# Designing a minibinder for a Spizellomyces MEKHLA domain-containing protein

The target is a MEKHLA domain-containing protein from Spizellomyces.

Target sequence: MWYHTPTTLGNVHRAIVSFHHYFNQTLVPFTARPSKNELLKVADTVYALPFIFLTHTGTPTGGHDPIYNFGNEKALSVFGRTPAELLQFPSRLSAGPDERTRREDFMREVAVKGCVKDYDCIRVKKDGSPLKMWDGYVWNVRDESGEIVGQAAMFKKWQDQ

Starting binder sequence: MSDDDDDEAEIYFSFIGFSSRNIPDFRFFTLDQFLLLYQIFKEMKRRGDDDDTILSRFLKKLR

Here is the predicted structure of the unmutated complex.
């Protein structure tokens, strides 16, 4: 599987741990110091989840657009992108021009509060067509020391526009 | 996304919410236990079983 690299397995695990930290809810069970086999099982479980799950390496003060570093099977299918295409794609550019300011305001809110629920957005698929996503969760991804190293999002609902 | 896929995300979130409320230490389950209970929950919810019946089945499986 393309996401079985040590870096990506670590990012997925951090996103799952951070979800529990911010929302006090277990999206997938995890251990604090996972073995490599535990990281693989967590990532394989997240990859198969029946909703959109995405992570990127954005920081609130970064000088460059965040780049996606993981998308589960559902996210790849819905956006119409291969893994390679996703990993080269800045998350800011998934929003059309009218959505970019709203997205930046939302990302700033997440940076300050750490998380939001009930997020909705319109994004651009590979073919240029609009995709609405809603009933979303967005949260900061923390490393083992508590430092913010990215953001994650999941959406329970989506529809081609 | 097909018409029959639109509720699976909601079933999953119902499962984790139900389990968190009703099962101590749910967070510390193995992935195998977690996924087994999820499949049971999904099957029982789709056939219309109520929460008390589902919880009783979970507790039998965890013995």
């Amino acid at each position: 599987m393309w996401y079985h690299t040590p870096t990506t397995l670590g990012n997925v695990h951090r996103a799952i741990v951070s979800f529990h930290h911010y929302f006090n809810q277990t999206l997938v069970p995890f251990t604090a110091r996972p073995s490599k086999n535990e990281l693989l099982k967590v990532a394989d479980t997240v990859y198969a989840l029946p909703f959109i799950f995405l992570t990127h390496t954005g920081t609130p003060t970064g000088g460059h657009d965040p780049i996606y570093n993981f998308g589960n099977e559902k996210a790849l299918s819905v956006f119409g992108r291969t893994p390679a295409e996703l990993l080269q794609f800045p998350s800011r550019l998934s929003a059309g021009p009218d959505e970019r300011t709203r997205r930046e305001d939302f990302m700033r809110e997440v940076a300050v509060k750490g998380c939001v629920k009930d997020y909705d957005c319109i994004r651009v698929k590979k073919d240029g067509s609009p995709l609405k996503m809603w009933d979303g969760y967005v949260w900061n991804v923390r490393d083992e020391s508590g430092e913010i190293v990215g953001q994650a999002a999941m959406f329970k609902k989506w529809q081609d526009q | 996304m097909s018409d029959d896929d639109d509720d699976e995300a909601e079933i999953y979130f119902s499962f984790i919410g139900f389990s968190s409320r009703n099962i101590p230490d749910f967070r510390f389950f193995t992935l195998d236990q977690f996924l087994l209970l999820y499949q049971i929950f999904k099957e029982m919810k789709r056939r219309g079983d109520d929460d008390d019946t589902i919880l009783s089945r979970f507790l039998k499986k965890l013995r």

All structures and effects on binding described here are computed predictions, not measurements.

## The first helix and the following loop

The first design combines Y12M with F26M and is expected to reduce affinity sharply. In the parent sequence, Tyr12 on the binder's first helix hydrogen-bonds to the backbone of target Leu27 and rests against Leu49, Pro50 and Phe51, while binder Phe26, in the following loop, only grazes target Pro29. The variant cannot be placed reliably on the target. Methionine has neither tyrosine's ring nor its hydroxyl, making position 12 the likelier cause, although the substitutions are not tested separately.

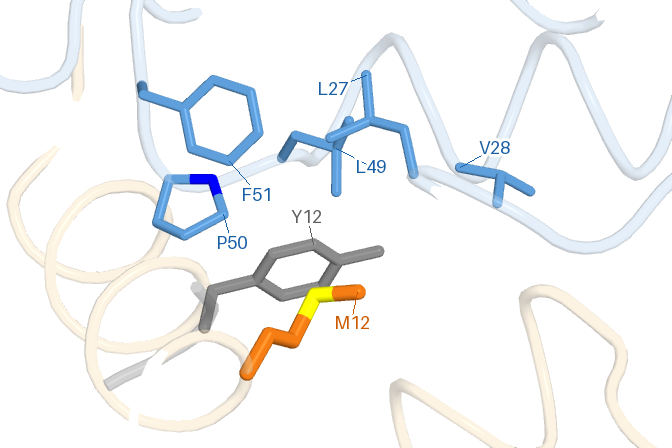
Y12M overlaid on the parent pose near target Leu27, Leu49, Pro50 and Phe51, with the old side chain gray, the new one orange and target residues blue. These views use one predicted model apiece and draw its polar contacts as dashes; the text counts only contacts that most of the models share.

Pairing F13I with I16R is predicted to be severely damaging. On the first helix, binder Phe13 lies against target Leu27, Phe51, Tyr137, Met154 and Lys156, and binder Ile16 also covers Leu27. No dependable complex emerges, plausibly because a smaller side chain and a new charge suit this largely nonpolar patch poorly.

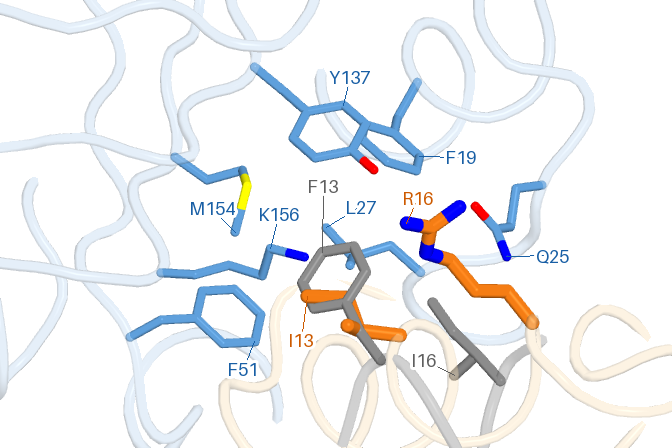
F13I and I16R overlaid on the parent pose, with target Leu27, Phe51, Tyr137, Met154 and Lys156.

The calculation strongly disfavors A9V with R27K. Ala9, on the binder's first helix, normally touches target Phe51 and Lys156. From the binder's loop, Arg27 lies against target His20 and Phe30 and hydrogen-bonds to the Phe30 backbone. The variant's position is uncertain. Lysine keeps the charge but lacks arginine's flat guanidinium group, which may matter beside these rings.

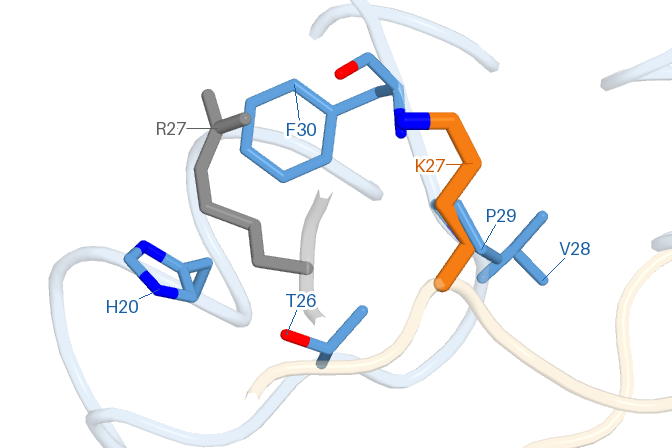
R27K superimposed on the parent pose beside target His20, Thr26, Pro29 and Phe30.

A9I with R27K is also predicted to be very harmful. Isoleucine brings more bulk to the site beside target Phe51 and Lys156, and again no convincing arrangement results. Suspicion falls on the shared loss of binder Arg27, but both designs also enlarge residue 9.

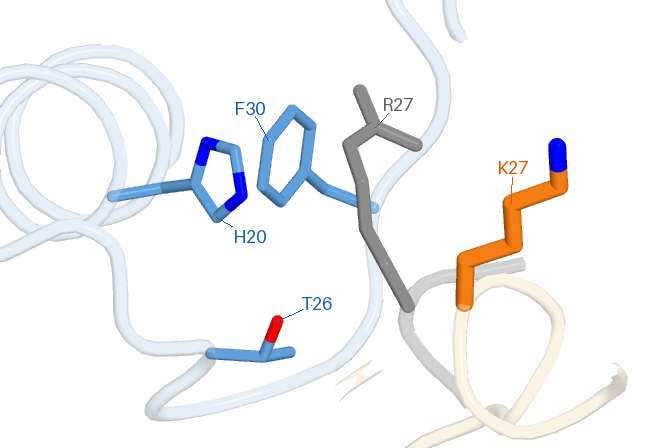
R27K overlaid on the parent pose, with target His20, Thr26 and Phe30.

Combining A9V with Y38W is expected to reduce affinity greatly. Binder Ala9 sits against target Phe51 and Lys156, whereas Tyr38, on the binder's second helix, merely brushes target Pro50. Both side chains grow, but without a trustworthy model of the complex, the contacts do not explain the loss.

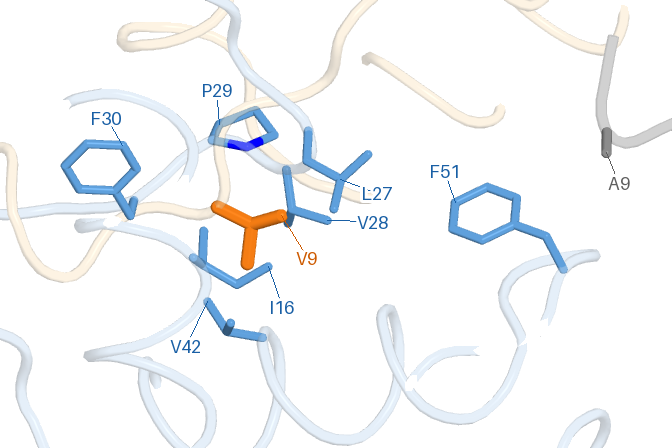
A9V superimposed on the parent pose, with target Leu27, Pro29, Phe30 and Phe51.

## The amino terminus and the second helix

The design carrying M1S and L35Q is strongly disfavored by the calculation. The binder's terminal Met1 had leaned on target Trp158, and Leu35 on its second helix had skimmed target Thr45. Neither polar replacement keeps a stable contact. Binder Phe34 gains contact with Thr45, but binder Leu31 loses it, and binder Ile16 leaves target Leu27. These peripheral substitutions therefore seem to disturb packing farther away.

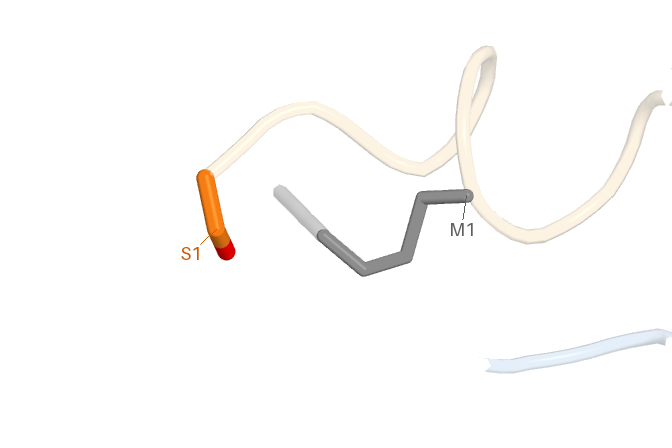
M1S, with the old binder overlaid on the new pose and no target residue near enough to draw.

I16R together with L31G is predicted to be highly damaging. In the parent sequence, Ile16 covers target Leu27, and Leu31 on the second helix fits against target Lys41, Val42 and Thr45. The variant has no reliable placement. Glycine removes a packing side chain and may loosen the helix, while arginine again puts charge beside a leucine.

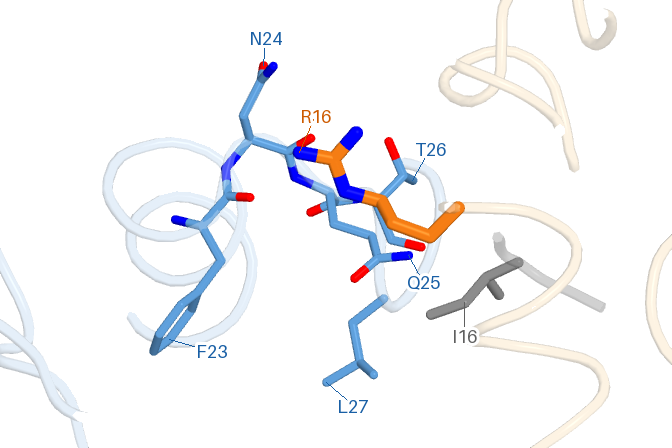
I16R overlaid on the parent pose near target Gln25, Thr26 and Leu27.

A large drop in affinity is expected from M1I with L35Q. The contacts at stake are again those with target Trp158 and Thr45, and this time the complex cannot be modelled with confidence. Keeping residue 1 hydrophobic does not rescue a design containing L35Q, so binder Leu35 may matter more than its light contact suggests. The starting binder remains the parent sequence.

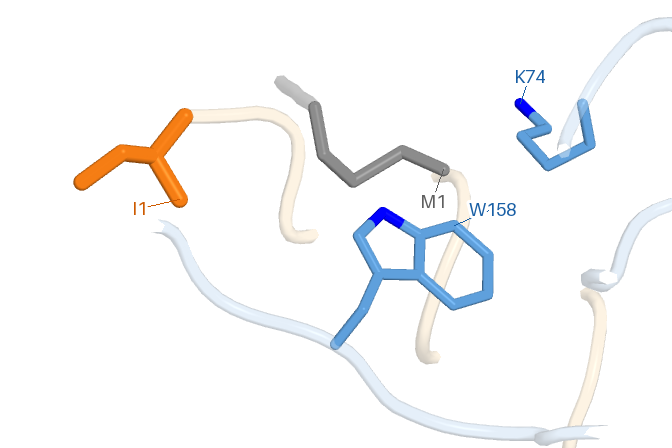
M1I superimposed on the parent pose beside target Lys74 and Trp158.

## The target loop from Asn24 to Phe30

The single substitution S20Q is expected to enhance affinity. Ser20, on the binder's first helix, has no lasting contact with the target. Gln20 hydrogen-bonds to the backbone of target Asn24 and Thr26 and to the side chains of Gln25 and Thr26, and also packs against Gln25. Its greater reach, with an amide that both donates and accepts hydrogen bonds, probably suits this polar loop. Nearby, binder Ile16 gains a backbone hydrogen bond with target Gln25, and binder Arg27 adds packing on target Thr26 and a main-chain hydrogen bond with Phe30. This design becomes the parent sequence.

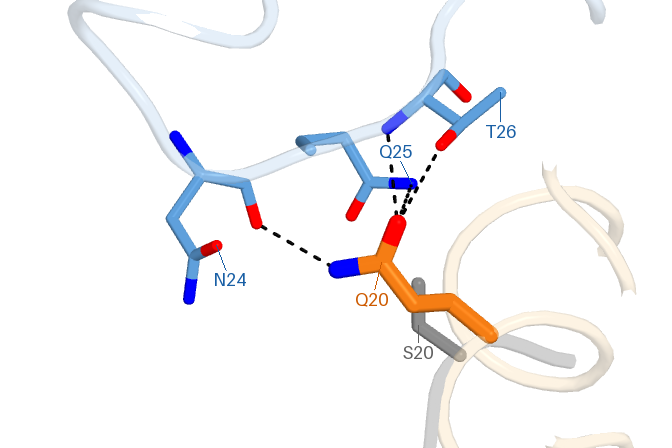
S20Q with target Asn24, Gln25 and Thr26.

On this background, R27A is predicted to be harmful. Alanine only skims target Thr26, Pro29 and Phe30, giving up arginine's close packing and its hydrogen bonds to Phe30. Binder Glu10 also loses its salt bridge to target Lys156, binder Gln20 its bond to the Thr26 side chain, and binder Leu31 its contact with Pro29. Because the substitution is made alone, it isolates the value of Arg27, which appears to help seat the whole binder.

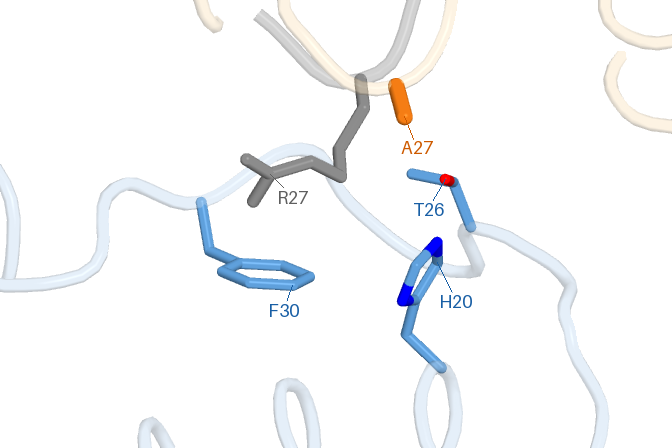
R27A with target His20, Thr26 and Phe30.

The calculation heavily disfavors Y12G with I16R. Glycine removes the ring that meets target Leu49, Pro50 and Phe51, along with the hydrogen bond to Leu27, and arginine replaces an isoleucine that now lies against target Gln25 and Leu27. No credible complex forms in the model, and either substitution could be responsible.

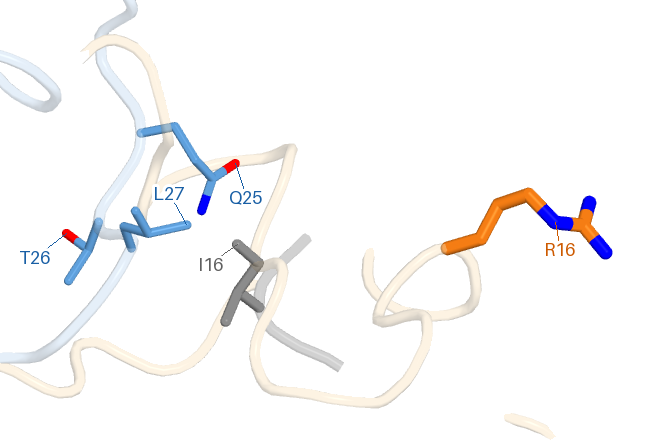
I16R overlaid on the parent pose beside target Gln25, Thr26 and Leu27.

F13I with F28Q is expected to reduce affinity. Binder Ile13 still reaches target Phe51 and Lys156 but no longer Leu27 or Met154, suggesting that isoleucine cannot span the patch as a ring does. In the binder's loop, Gln28 loses phenylalanine's faint contact with target Phe30. Binder Ile16 and Gln20 also lose their hydrogen bonds to target Gln25.

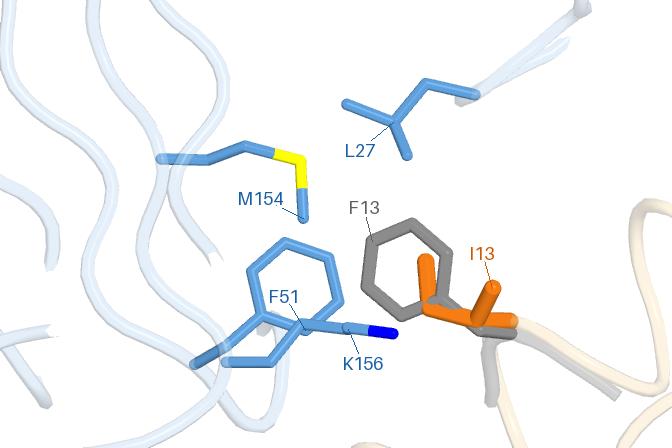
F13I with target Leu27, Phe51, Met154 and Lys156.

Together, F29M and Y38W are predicted to be advantageous. Met29 in the binder's loop touches target Pro29 more lightly than phenylalanine did, and binder Trp38 loses tyrosine's glancing contact with target Pro50. The gain lies elsewhere, where binder Phe13 again meets target Tyr137. These contacts do not clearly explain the outcome, and neither substitution can take sole credit. Both join S20Q in the parent sequence.

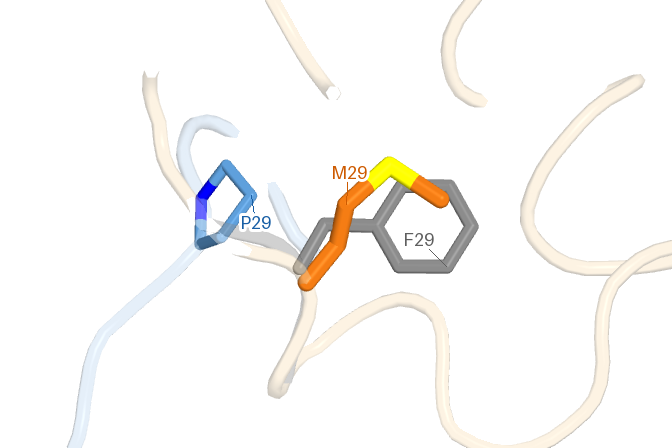
F29M beside target Pro29.

## The surface around target Phe51 and Lys156

Y12E with F34V is predicted to be very damaging. Glutamate puts a charge where binder Tyr12 met the nonpolar target residues Leu49, Pro50 and Phe51, and valine shortens the second-helix side chain that rested on target Pro29. The binder's placement becomes uncertain, consistent with a need for one or both aromatic rings.

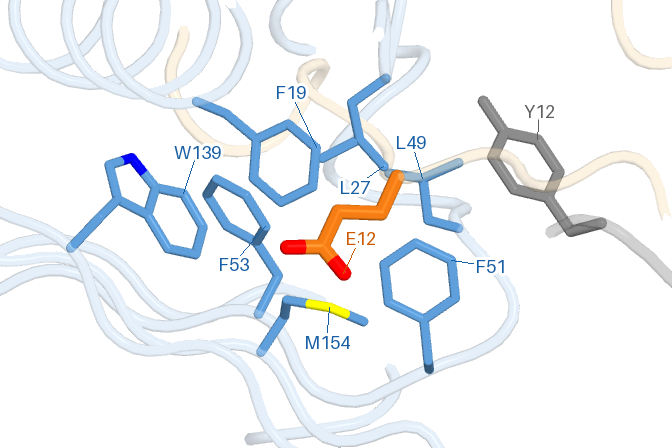
Y12E superimposed on the parent pose, with target Leu27, Leu49, Phe51 and Met154.

M1F combined with F13P is strongly disfavored by the calculation. Binder Phe1 loses methionine's light contact with target Trp158 and Gln159. Binder Pro13 keeps target Phe51 and Lys156 but gives up Leu27, Tyr137 and Met154, and, lacking a backbone NH, it may also distort the helix. Along that helix, binder Asp5 loses its salt bridge to target Lys74, and binder Ala9 separates from Lys156.

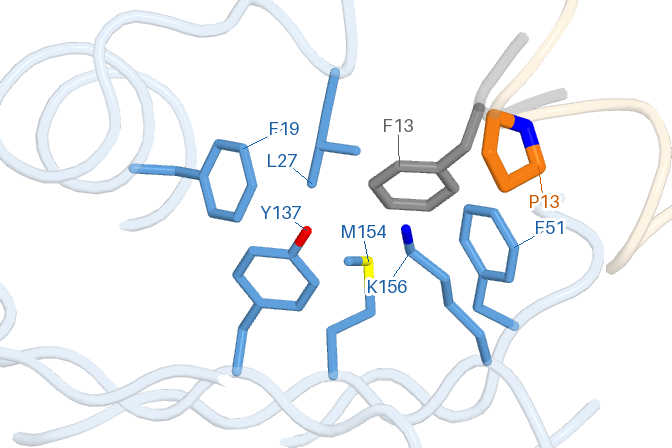
F13P with target Leu27, Phe51, Tyr137, Met154 and Lys156.

Lower affinity is expected for E8R with A9G. On the binder's first helix, Arg8 only grazes target Pro50, where glutamate had packed. Binder Gly9 gains a main-chain hydrogen bond with Pro50 but loses alanine's contacts with target Phe51 and Lys156. The new bond apparently cannot offset the lost packing, the charge reversal or glycine's flexibility.

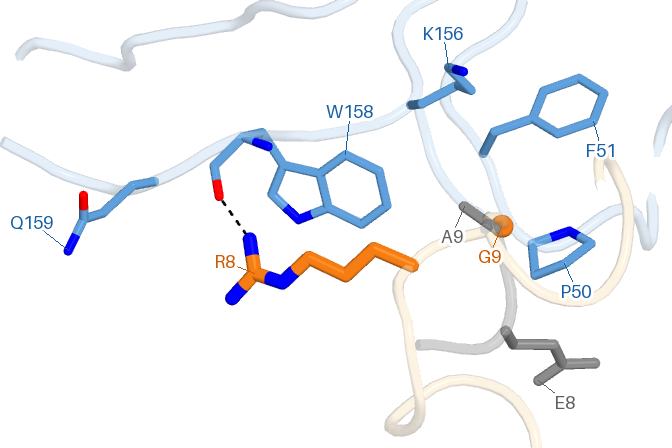
A9G and E8R with target Pro50, Phe51, Lys156 and Trp158.

The combination of D5E and A9V is predicted to be helpful. Glu5, early in the binder's first helix, keeps the salt bridge to target Lys74 and the contact with Trp158. Binder Val9 retains target Phe51 and Lys156 and adds Pro50 and Trp158, probably filling the space more fully than alanine. Binder Met1 now packs against target Lys157, binder Asp6 forms a salt bridge with it, and binder Met29 settles onto target Pro29, although binder Phe13 leaves target Tyr137. Both substitutions are kept. Since A9V with Y38W is strongly disfavored in the starting binder and both are present here, their effect seems to depend on the surrounding sequence.

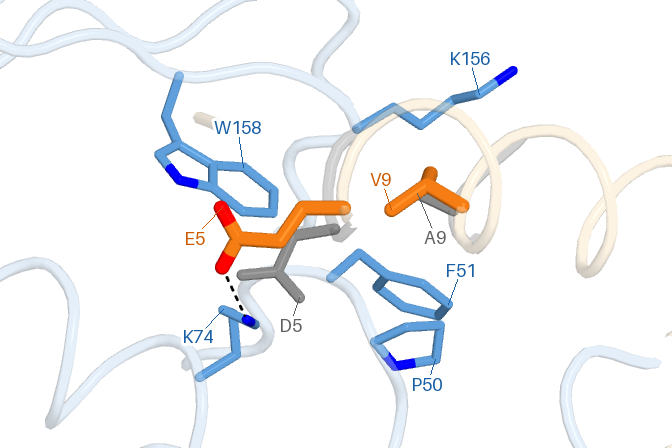
A9V and D5E with target Pro50, Phe51, Lys74, Lys156 and Trp158.

## The whole interface

The best design carries D5E, A9V, S20Q, F29M and Y38W. Its interface is modelled with confidence, and the calculation favors it over the starting binder by a wide margin.

Final sequence: MSDDEDDEVEIYFSFIGFSQRNIPDFRFMTLDQFLLLWQIFKEMKRRGDDDDTILSRFLKKLR

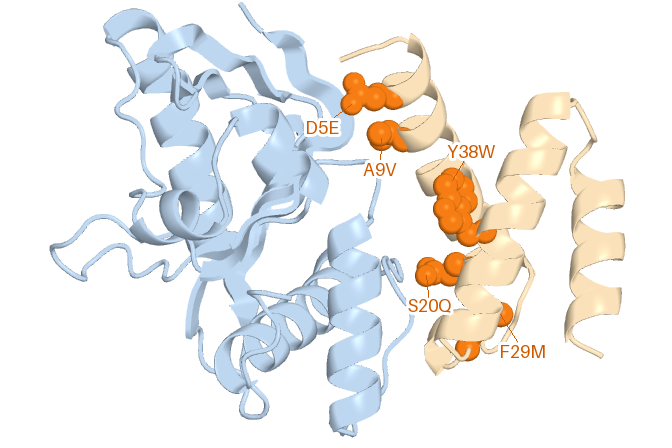
The final complex, with the target pale blue, the binder pale orange and side chains that differ from the start shown as orange spheres.

The predictions favor a binder helix that presents aromatic Tyr12 and Phe13 and aliphatic Ile16 to the nonpolar surface around target Leu27 and Phe51. Along the target's Asn24 to Phe30 loop, they favor the long hydrogen-bonding side chains of binder Gln20 and Arg27, the only choices supported by single substitutions. Hydrophobic Leu31 and Phe34 on the binder cover target Pro29, while acidic residues at binder positions 5, 6, 10 and 32 pair with target lysines. Position 9 suits a compact nonpolar residue, with valine favored only alongside the other retained substitutions.

The calculations argue against removing the rings at binder positions 12 and 13, placing arginine at 16 or glutamine at 35, shortening Arg27, and introducing glycine or proline at helical contact sites, though most of these warnings rest on paired substitutions.